# Nanobody designs against bacterial acylphosphatase

Target, a bacterial acylphosphatase: MDAQSTAEVRAHAFVHGRVQGVGFRNFVLQTARRLGLKGWARNRINGTVEVVAQGPKPAVEALLKALERGPALAYVTQVEVSWETPQPNEQTPFSLRATR

Starting nanobody (both chains are numbered sequentially): QVQLVESGGGLVQAGDSLRLSCAASGRTFSEHNMGWFRQALGKEREFVAVIDPGGIMKYYTDSVKGRFTISRDNAKNTVYLQMNSLKPEDTAVYYCARIASERPTYFISPASVDYWGQGTQVTVSS

A model of the two together, with the target as the first chain:
Amino acid sequence: MDAQSTAEVRAHAFVHGRVQGVGFRNFVLQTARRLGLKGWARNRINGTVEVVAQGPKPAVEALLKALERGPALAYVTQVEVSWETPQPNEQTPFSLRATR
Amino acid sequence: QVQLVESGGGLVQAGDSLRLSCAASGRTFSEHNMGWFRQALGKEREFVAVIDPGGIMKYYTDSVKGRFTISRDNAKNTVYLQMNSLKPEDTAVYYCARIASERPTYFISPASVDYWGQGTQVTVSS
Repeated sequence: MDAQSTAEVRAHAFVHGRVQGVGFRNFVLQTARRLGLKGWARNRINGTVEVVAQGPKPAVEALLKALERGPALAYVTQVEVSWETPQPNEQTPFSLRATR
Repeated sequence: QVQLVESGGGLVQAGDSLRLSCAASGRTFSEHNMGWFRQALGKEREFVAVIDPGGIMKYYTDSVKGRFTISRDNAKNTVYLQMNSLKPEDTAVYYCARIASERPTYFISPASVDYWGQGTQVTVSS
């Protein structure tokens, strides 16, 4: 092995449902930081929560699994995920961004 | 024994839409991730989309993001791929796939698949 590329993966997700105003972004922030992930989350004007997460594959997958349930007050109806090329300068530590 | 039968392929012009369907036989459809792959002439079969058993988690390759939507109807043992804003580079044989139950759903390659459909041709002319 030598490739040692500790390959990072990058997921870009949009979470649909009753997901704003219920602590979803803070849930994502705390989960992503516990997992050591790079990236960010923000509300979208269309009512979704946008999440970009980058890091080791098992950690990204753990975050994506957590999005399916969300925090207790959320009701998630769909999570759309695309895999993207990892970015070398991705936001670290994981942070929240302004609504767009 | 599982059989997957795709339908809905055809010849269309760039910008058009198509909806592919995949009817699955067998009694465990609702327990599996289901997906679509495609293979263009002279190229390797590539991942397009996958959907989890509950229909909530949907994953896409970057090149189809925003244009393709995967969905499923577990009562009908059917998975769908709605393809909008088609481009010539979407031309391929599209295969329905059932993902092996022991495989993680988040990293999908042809090796993750335990049953393939026979494929349906989609051709997008410019």

All structures and effects on binding here come from computational prediction, not from experiments.

## Design 1

The variant with p.Asp52Asn, p.Tyr59Ser and p.Ser109Asp is predicted to bind better than the starting nanobody and becomes the current lead. In CDR2, Asp52 sits near a like charge, Glu68 on the target's helix. Neutral Asn hydrogen-bonds to it instead, plausibly relieving repulsion. Ser59 trades packing on target Val81 and Trp83 for a hydrogen bond to Trp83, and CDR3 residues Thr105 and Tyr106 gain hydrogen bonds to the helix. Position 109 makes no steady contact either way. No single swap can take the credit.

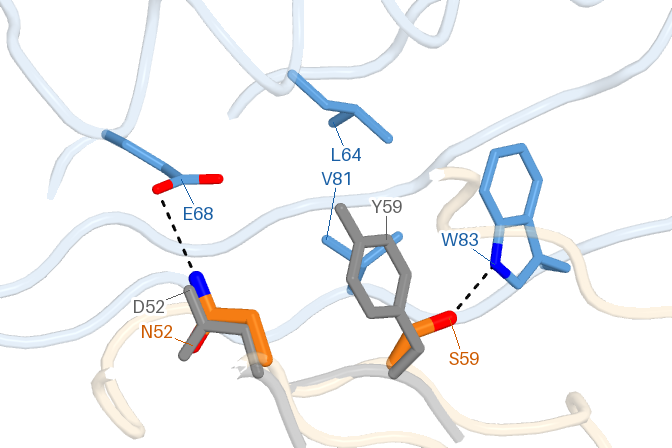
p.Tyr59Ser and p.Asp52Asn, with old side chains in gray, new ones in orange and target Leu64, Glu68, Val81 and Trp83 in blue. The close-ups each come from a single predicted structure, whose polar contacts are dashed; only those that persist from model to model count as bonds in the text.

## Design 2

With p.Asn52Phe, p.Thr105Asp and p.Phe107Tyr, the nanobody is predicted to bind more weakly than the current lead. Phe52 cannot keep the hydrogen bond to target Glu68. Asp105 gains a salt bridge with target Lys57 but puts a negative charge beside Glu61, its former hydrogen-bond partner. Tyr107 keeps target Trp83 and loses Lys57.

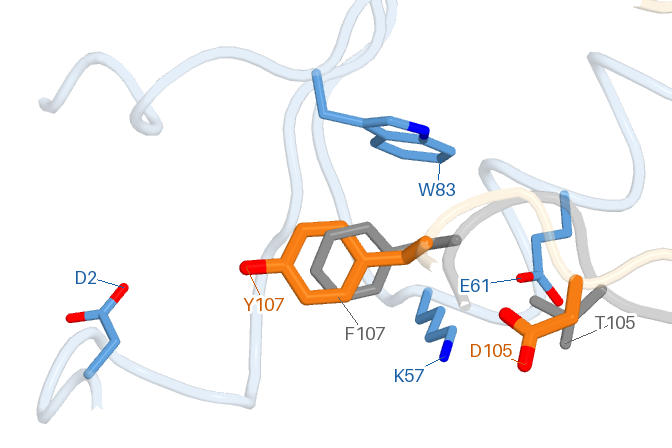
p.Phe107Tyr and p.Thr105Asp with target Asp2, Lys57, Glu61 and Trp83.

## Design 3

After p.Tyr106Arg, modelled binding deteriorates. Tyr106 packs on target Leu64, hydrogen-bonds to Glu68 and makes backbone hydrogen bonds to Glu61 and Trp83. Arg instead lies against target Val9, Lys57 and Trp83. Framework residue Tyr60 also loses its backbone pairing with the target's strand, so the cost may extend beyond CDR3.

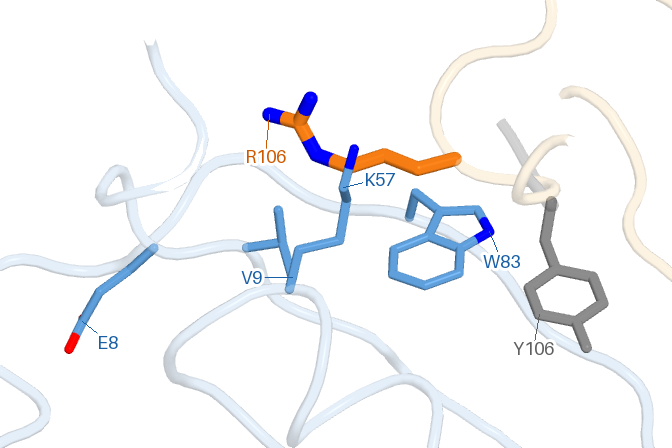
p.Tyr106Arg, overlaid in the new pose, with target Glu8, Val9, Lys57 and Trp83.

## Design 4

Predicted affinity for the p.Asn52Tyr, p.Ile56Asn and p.Met57Val variant drops sharply, and no reliable complex emerges. In the current lead, Ile56 rests on target Thr77 and Gln78, while Met57 reaches Leu64, Glu68 and Val79, spanning helix and strand. Polar Asn and shorter Val may fill these sites poorly, though the bulk of Tyr52 could also be responsible.

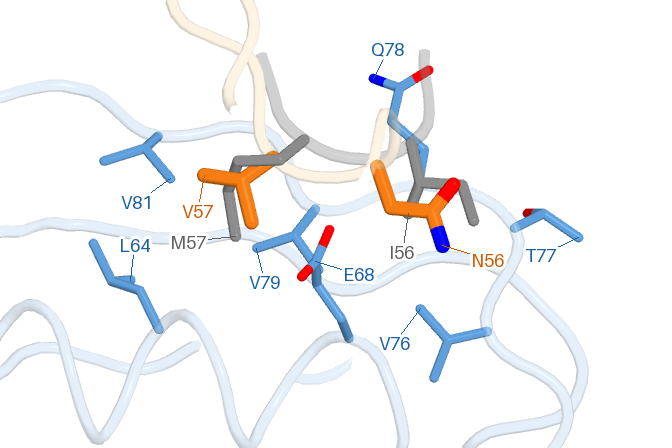
p.Ile56Asn and p.Met57Val with target Leu64, Glu68, Val76 to Val79, and Val81.

## Design 5

The p.Thr105Val swap is predicted to be detrimental. Val resembles Thr in shape but has no hydroxyl, and the hydrogen bond to target Glu61 disappears. The neighboring Tyr106 and Phe107 lose backbone hydrogen bonds to the helix too, suggesting that the hydroxyl helps seat CDR3.

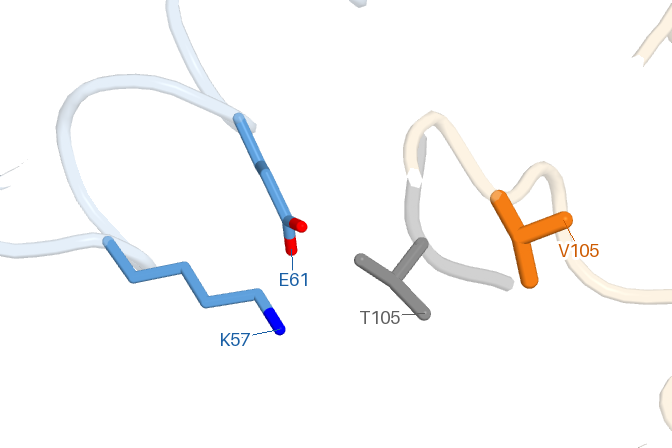
p.Thr105Val with target Lys57 and Glu61.

## Design 6

The p.Tyr106Ser variant is expected to bind more weakly than the current lead. Ser only grazes target Lys57 and replaces none of Tyr's contacts with Glu61, Leu64, Glu68 and Trp83. The nanobody's Tyr60 and Phe107 each lose a backbone hydrogen bond, which may add to the cost.

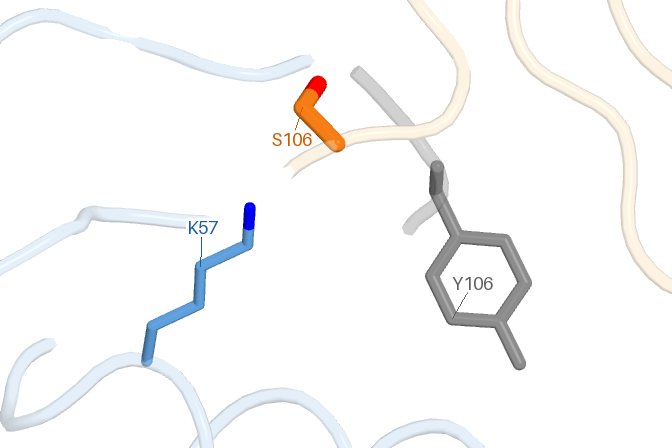
p.Tyr106Ser, overlaid in the new pose, with target Lys57.

## Design 7

Following p.Met57Asp, p.Ser59Arg and p.Phe107Tyr, predicted binding deteriorates greatly, leaving no trustworthy placement on the target. Asp57 would bring a negative charge toward target Leu64, Val79 and acidic Glu68, and Arg59 a long, charged side chain toward Trp83. Both seem poor matches for a largely hydrophobic patch, but the three swaps cannot be separated.

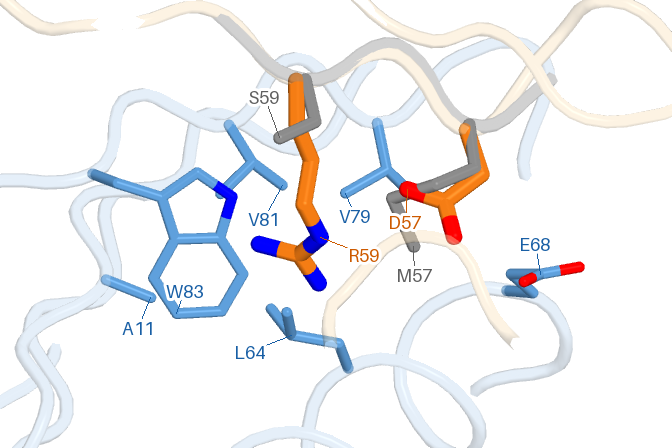
p.Met57Asp and p.Ser59Arg, overlaid on the earlier pose, with target Leu64, Glu68, Val79, Val81 and Trp83.

## Design 8

Predicted affinity for p.Thr105Tyr goes down steeply. Thr's hydrogen bond to target Glu61 is lost, and Tyr finds no steady partner. Its neighbor Tyr106 leaves target Leu64 and Glu68 for Lys57. A hydroxyl carried on a long ring apparently cannot stand in for one near the backbone.

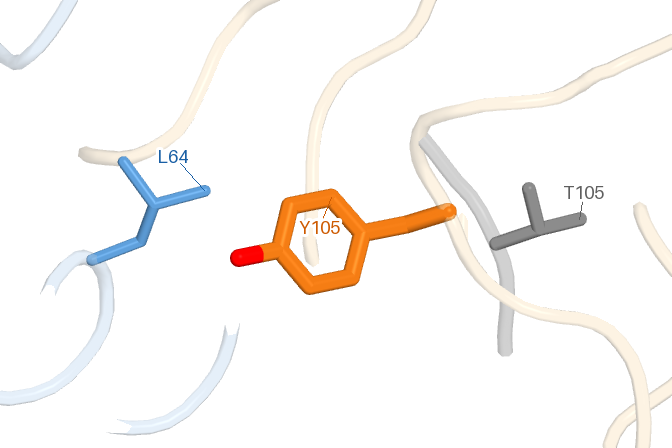
p.Thr105Tyr, overlaid in the new pose, with target Leu64.

## Design 9

The prediction for p.Tyr106Glu is unfavorable. Glu gives up Tyr's contacts with target Glu61, Leu64 and Glu68, forming a salt bridge with Lys57 and packing on Trp83. The pose shifts, and the nanobody's Tyr60 loses its backbone bonds to target Val81 and Trp83. The salt bridge apparently does not repay that rearrangement.

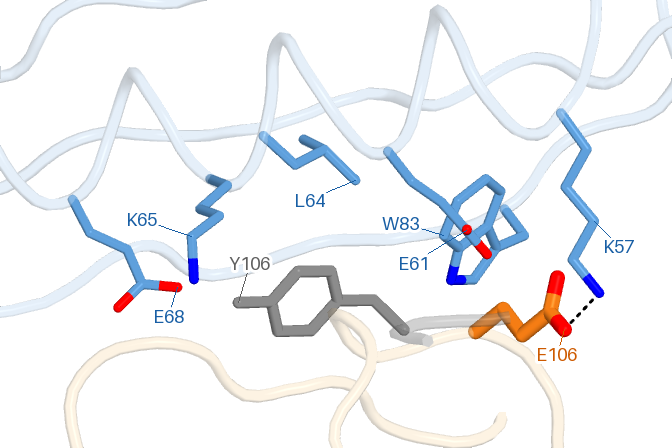
p.Tyr106Glu with target Lys57, Glu61, Leu64, Lys65, Glu68 and Trp83.

## Design 10

With p.Asn52His and p.Phe107Tyr, the nanobody is predicted to bind far more weakly than the current lead. His52 preserves the hydrogen bond to target Glu68. Tyr107 keeps target Trp83 but loses Lys57, as in design 2, while Thr105 and Tyr106 lose hydrogen bonds to the helix. This points toward a disturbed CDR3, although neither swap is tested alone.

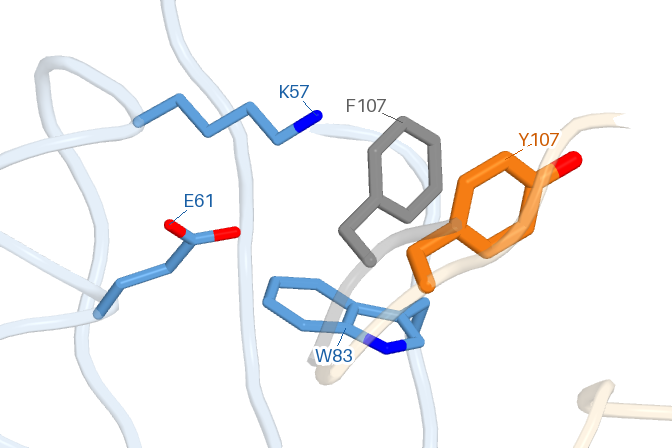
p.Phe107Tyr with target Lys57, Glu61 and Trp83.

## Design 11

Computed binding deteriorates after p.Ile56Ala. The backbone hydrogen bond to target Val79 survives, but Ala no longer packs on Thr77 and Gln78. The larger side chain therefore seems to contribute by covering the strand.

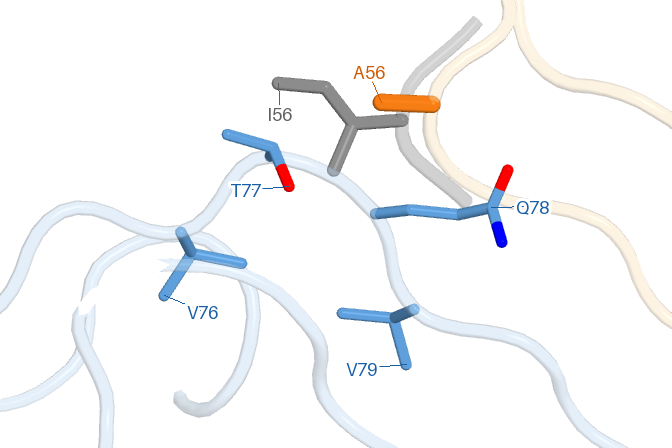
p.Ile56Ala with target Val76, Thr77, Gln78 and Val79.

## Design 12

Predicted affinity for the p.Ser59Lys and p.Thr105Glu variant falls a long way, and the model cannot place it with confidence. Both swaps replace a small hydrogen-bonding residue with a long, charged one. Lys59 would face the hydrophobic surface around target Trp83, and Glu105 could repel target Glu61. Either might be responsible.

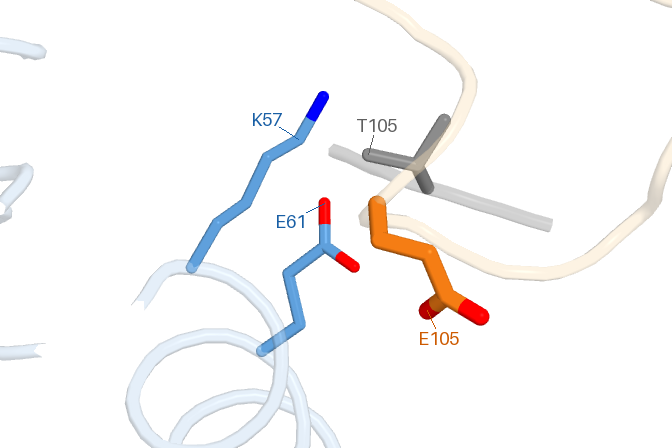
p.Thr105Glu, overlaid on the earlier pose, with target Lys57 and Glu61.

## Design 13

The model judges p.Phe107Val detrimental to binding. Phe touches both target Lys57 and Trp83, whereas the smaller Val retains only Trp83. Nanobody Tyr60 also loses its backbone pairing with the strand. Phe's reach may help hold the nanobody across helix and strand together.

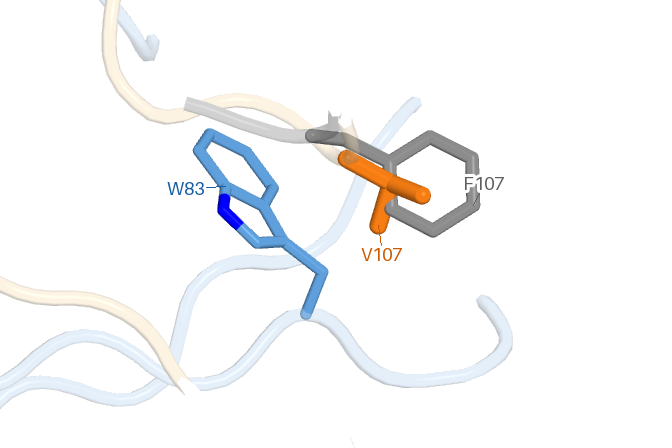
p.Phe107Val, overlaid in the new pose, with target Trp83.

## Design 14

The p.Met57Val and p.Ser59Pro variant is expected to bind much more weakly than the current lead, and its position on the target is unresolved. Val lacks Met's reach toward target Leu64, Glu68 and Val79. Pro removes the hydroxyl that bonds to target Trp83 and may distort the stretch of nanobody backbone that pairs with the target's strand.

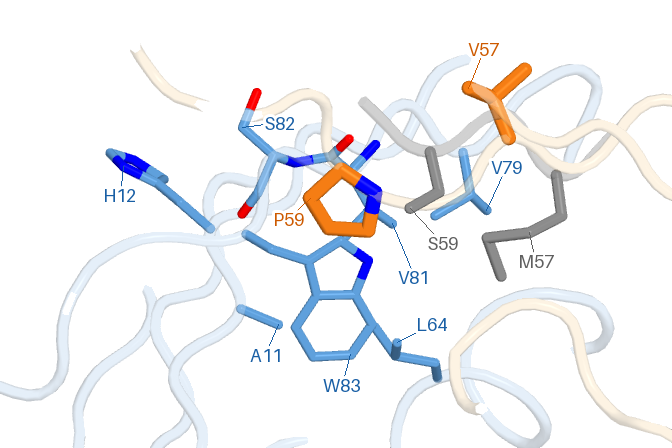
p.Met57Val and p.Ser59Pro, overlaid on the earlier pose, with target Leu64, Val79, Val81, Ser82 and Trp83.

## Design 15

After p.Thr105Ser and p.Tyr106Phe, predicted binding remains comparable, and the current lead stays. Ser105 merely brushes target Lys57 and Glu61, while Phe106 trades Tyr's contacts for packing on target Val81. Several hydrogen bonds to the strand vanish, but nanobody Met57, Ser59 and Tyr60 gain other contacts there, which may compensate.

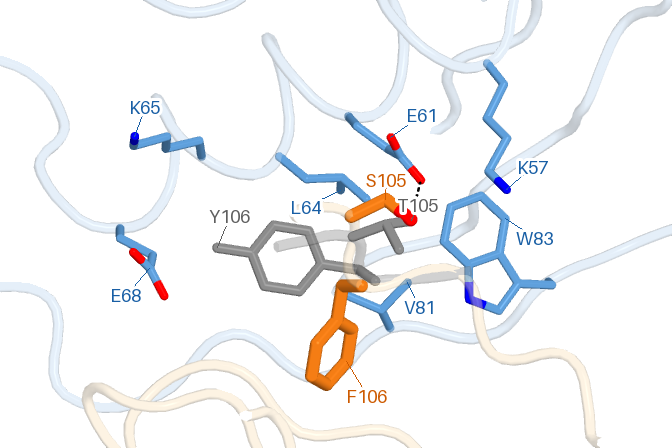
p.Tyr106Phe and p.Thr105Ser with target Lys57, Glu61, Leu64, Lys65, Glu68, Val81 and Trp83.

## Design 16

Predicted affinity for p.Thr105Pro goes down. Pro cannot donate a hydrogen bond to target Glu61 and makes no lasting contact. As with Val here, Tyr106 and Phe107 lose backbone bonds to the helix, again suggesting that a small hydroxyl side chain helps position the loop.

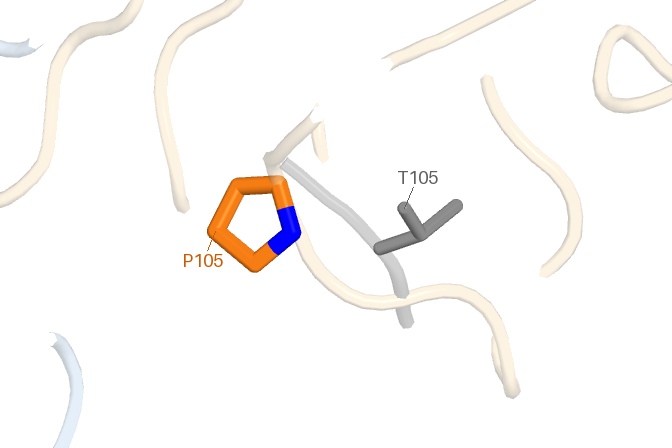
p.Thr105Pro, overlaid in the new pose, with no target residue close enough to draw.

## Design 17

The p.Ser59Phe swap is predicted to be beneficial, and this design becomes the current lead. Ser's hydrogen bond to target Trp83 gives way to packing on Leu64, Val81 and Trp83. Nanobody Ile56 gains contact with target Glu68, while Tyr106 loses its bond to it. Burying this hydrophobic patch probably outweighs the lost hydrogen bonds. The starting Tyr59 is also aromatic, but its removal in design 1 comes with other swaps, so that gain need not reflect a preference for Ser.

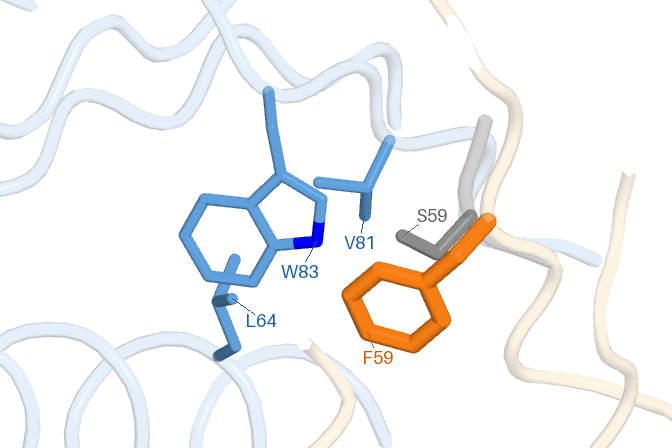
p.Ser59Phe with target Leu64, Val81 and Trp83.

## Design 18

With p.Asn52Ser, p.Tyr106Phe and p.Phe107Leu, the nanobody is predicted to bind more weakly than the current lead. Phe106 keeps its backbone bonds and adds packing on target Glu61, Leu64, Lys65 and Trp83. Leu107 touches target Val9, Lys57 and Trp83, just as Phe does. The shorter Ser52 hardly reaches target Glu68, and Ile56 loses that contact too. Loosening around Glu68 is a plausible, though unisolated, cause.

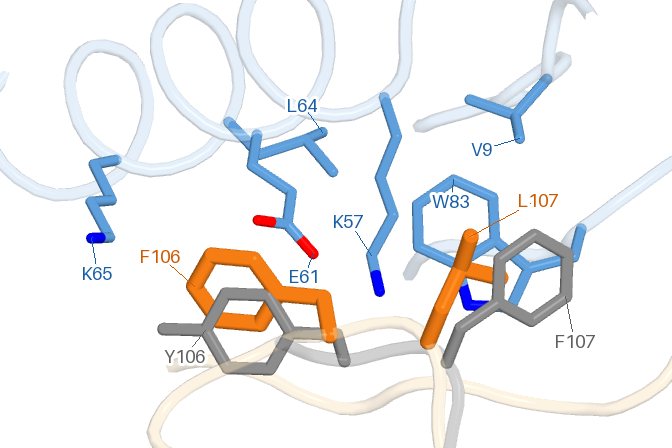
p.Phe107Leu and p.Tyr106Phe with target Val9, Lys57, Glu61, Leu64, Lys65 and Trp83.

## Design 19

After p.Glu102Asp and p.Tyr106Asp, modelled binding improves, and both swaps join the current lead. Position 102 has no steady contact before or after, and Asp106 loses Tyr's backbone bonds to target Glu61 and Trp83 without making new ones. Nearby Arg103, however, now packs on Glu61 and forms a salt bridge with it. Nanobody Lys65 exchanges a salt bridge with target Glu84 for a hydrogen bond to Ser82, and Phe59 loses target Leu64. A rearranged CDR3 may be responsible, but the swapped residues' own contacts do not explain the gain.

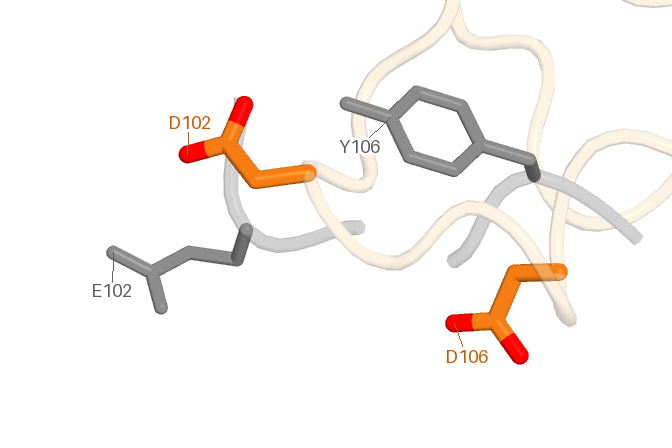
p.Tyr106Asp and p.Glu102Asp, overlaid in the new pose, with no target residue close enough to draw.

## The final design and what the target wants

Design 19 is the best overall, with a confidently modelled interface and far better predicted binding than the start. It carries p.Asp52Asn, p.Tyr59Phe, p.Glu102Asp, p.Tyr106Asp and p.Ser109Asp.

Final sequence: QVQLVESGGGLVQAGDSLRLSCAASGRTFSEHNMGWFRQALGKEREFVAVINPGGIMKFYTDSVKGRFTISRDNAKNTVYLQMNSLKPEDTAVYYCARIASDRPTDFIDPASVDYWGQGTQVTVSS

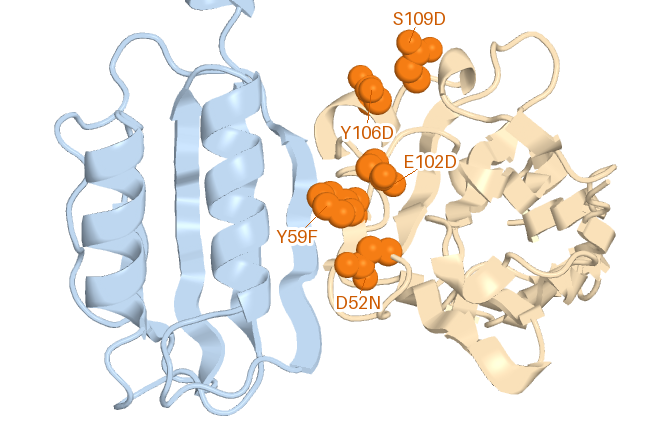
The final complex, with the target in pale blue, the nanobody in pale orange and side chains that differ from the start as orange spheres.

The predictions favor a binder that pairs with the target's strand while gripping the adjacent helix. Nanobody Ile56, Lys58 and Tyr60 supply backbone hydrogen bonds to target Val79 and Val81. Sizable hydrophobic side chains suit the surrounding surface: Ile56 over target Thr77 and Gln78, Met57 against Leu64 and Val79, and Phe59 on Val81 and Trp83.

The acidic residues of the target's helix favor hydrogen-bond donors or positive charge, with Asn52 serving Glu68 and both Thr105 and Arg103 serving Glu61. Phe remains the preferred residue at nanobody position 107. Position 106 depends on context, since Arg, Ser and Glu each lower predicted binding, yet Asp succeeds in a later lead together with Asp102.

The predictions argue against shrinking nanobody position 56 or putting Val, Pro or Tyr at 105. On weaker evidence from combined swaps, they also discourage aromatic residues at 52, acids at 105, shorter residues at 57, charge or Pro at 59, and Tyr at 107.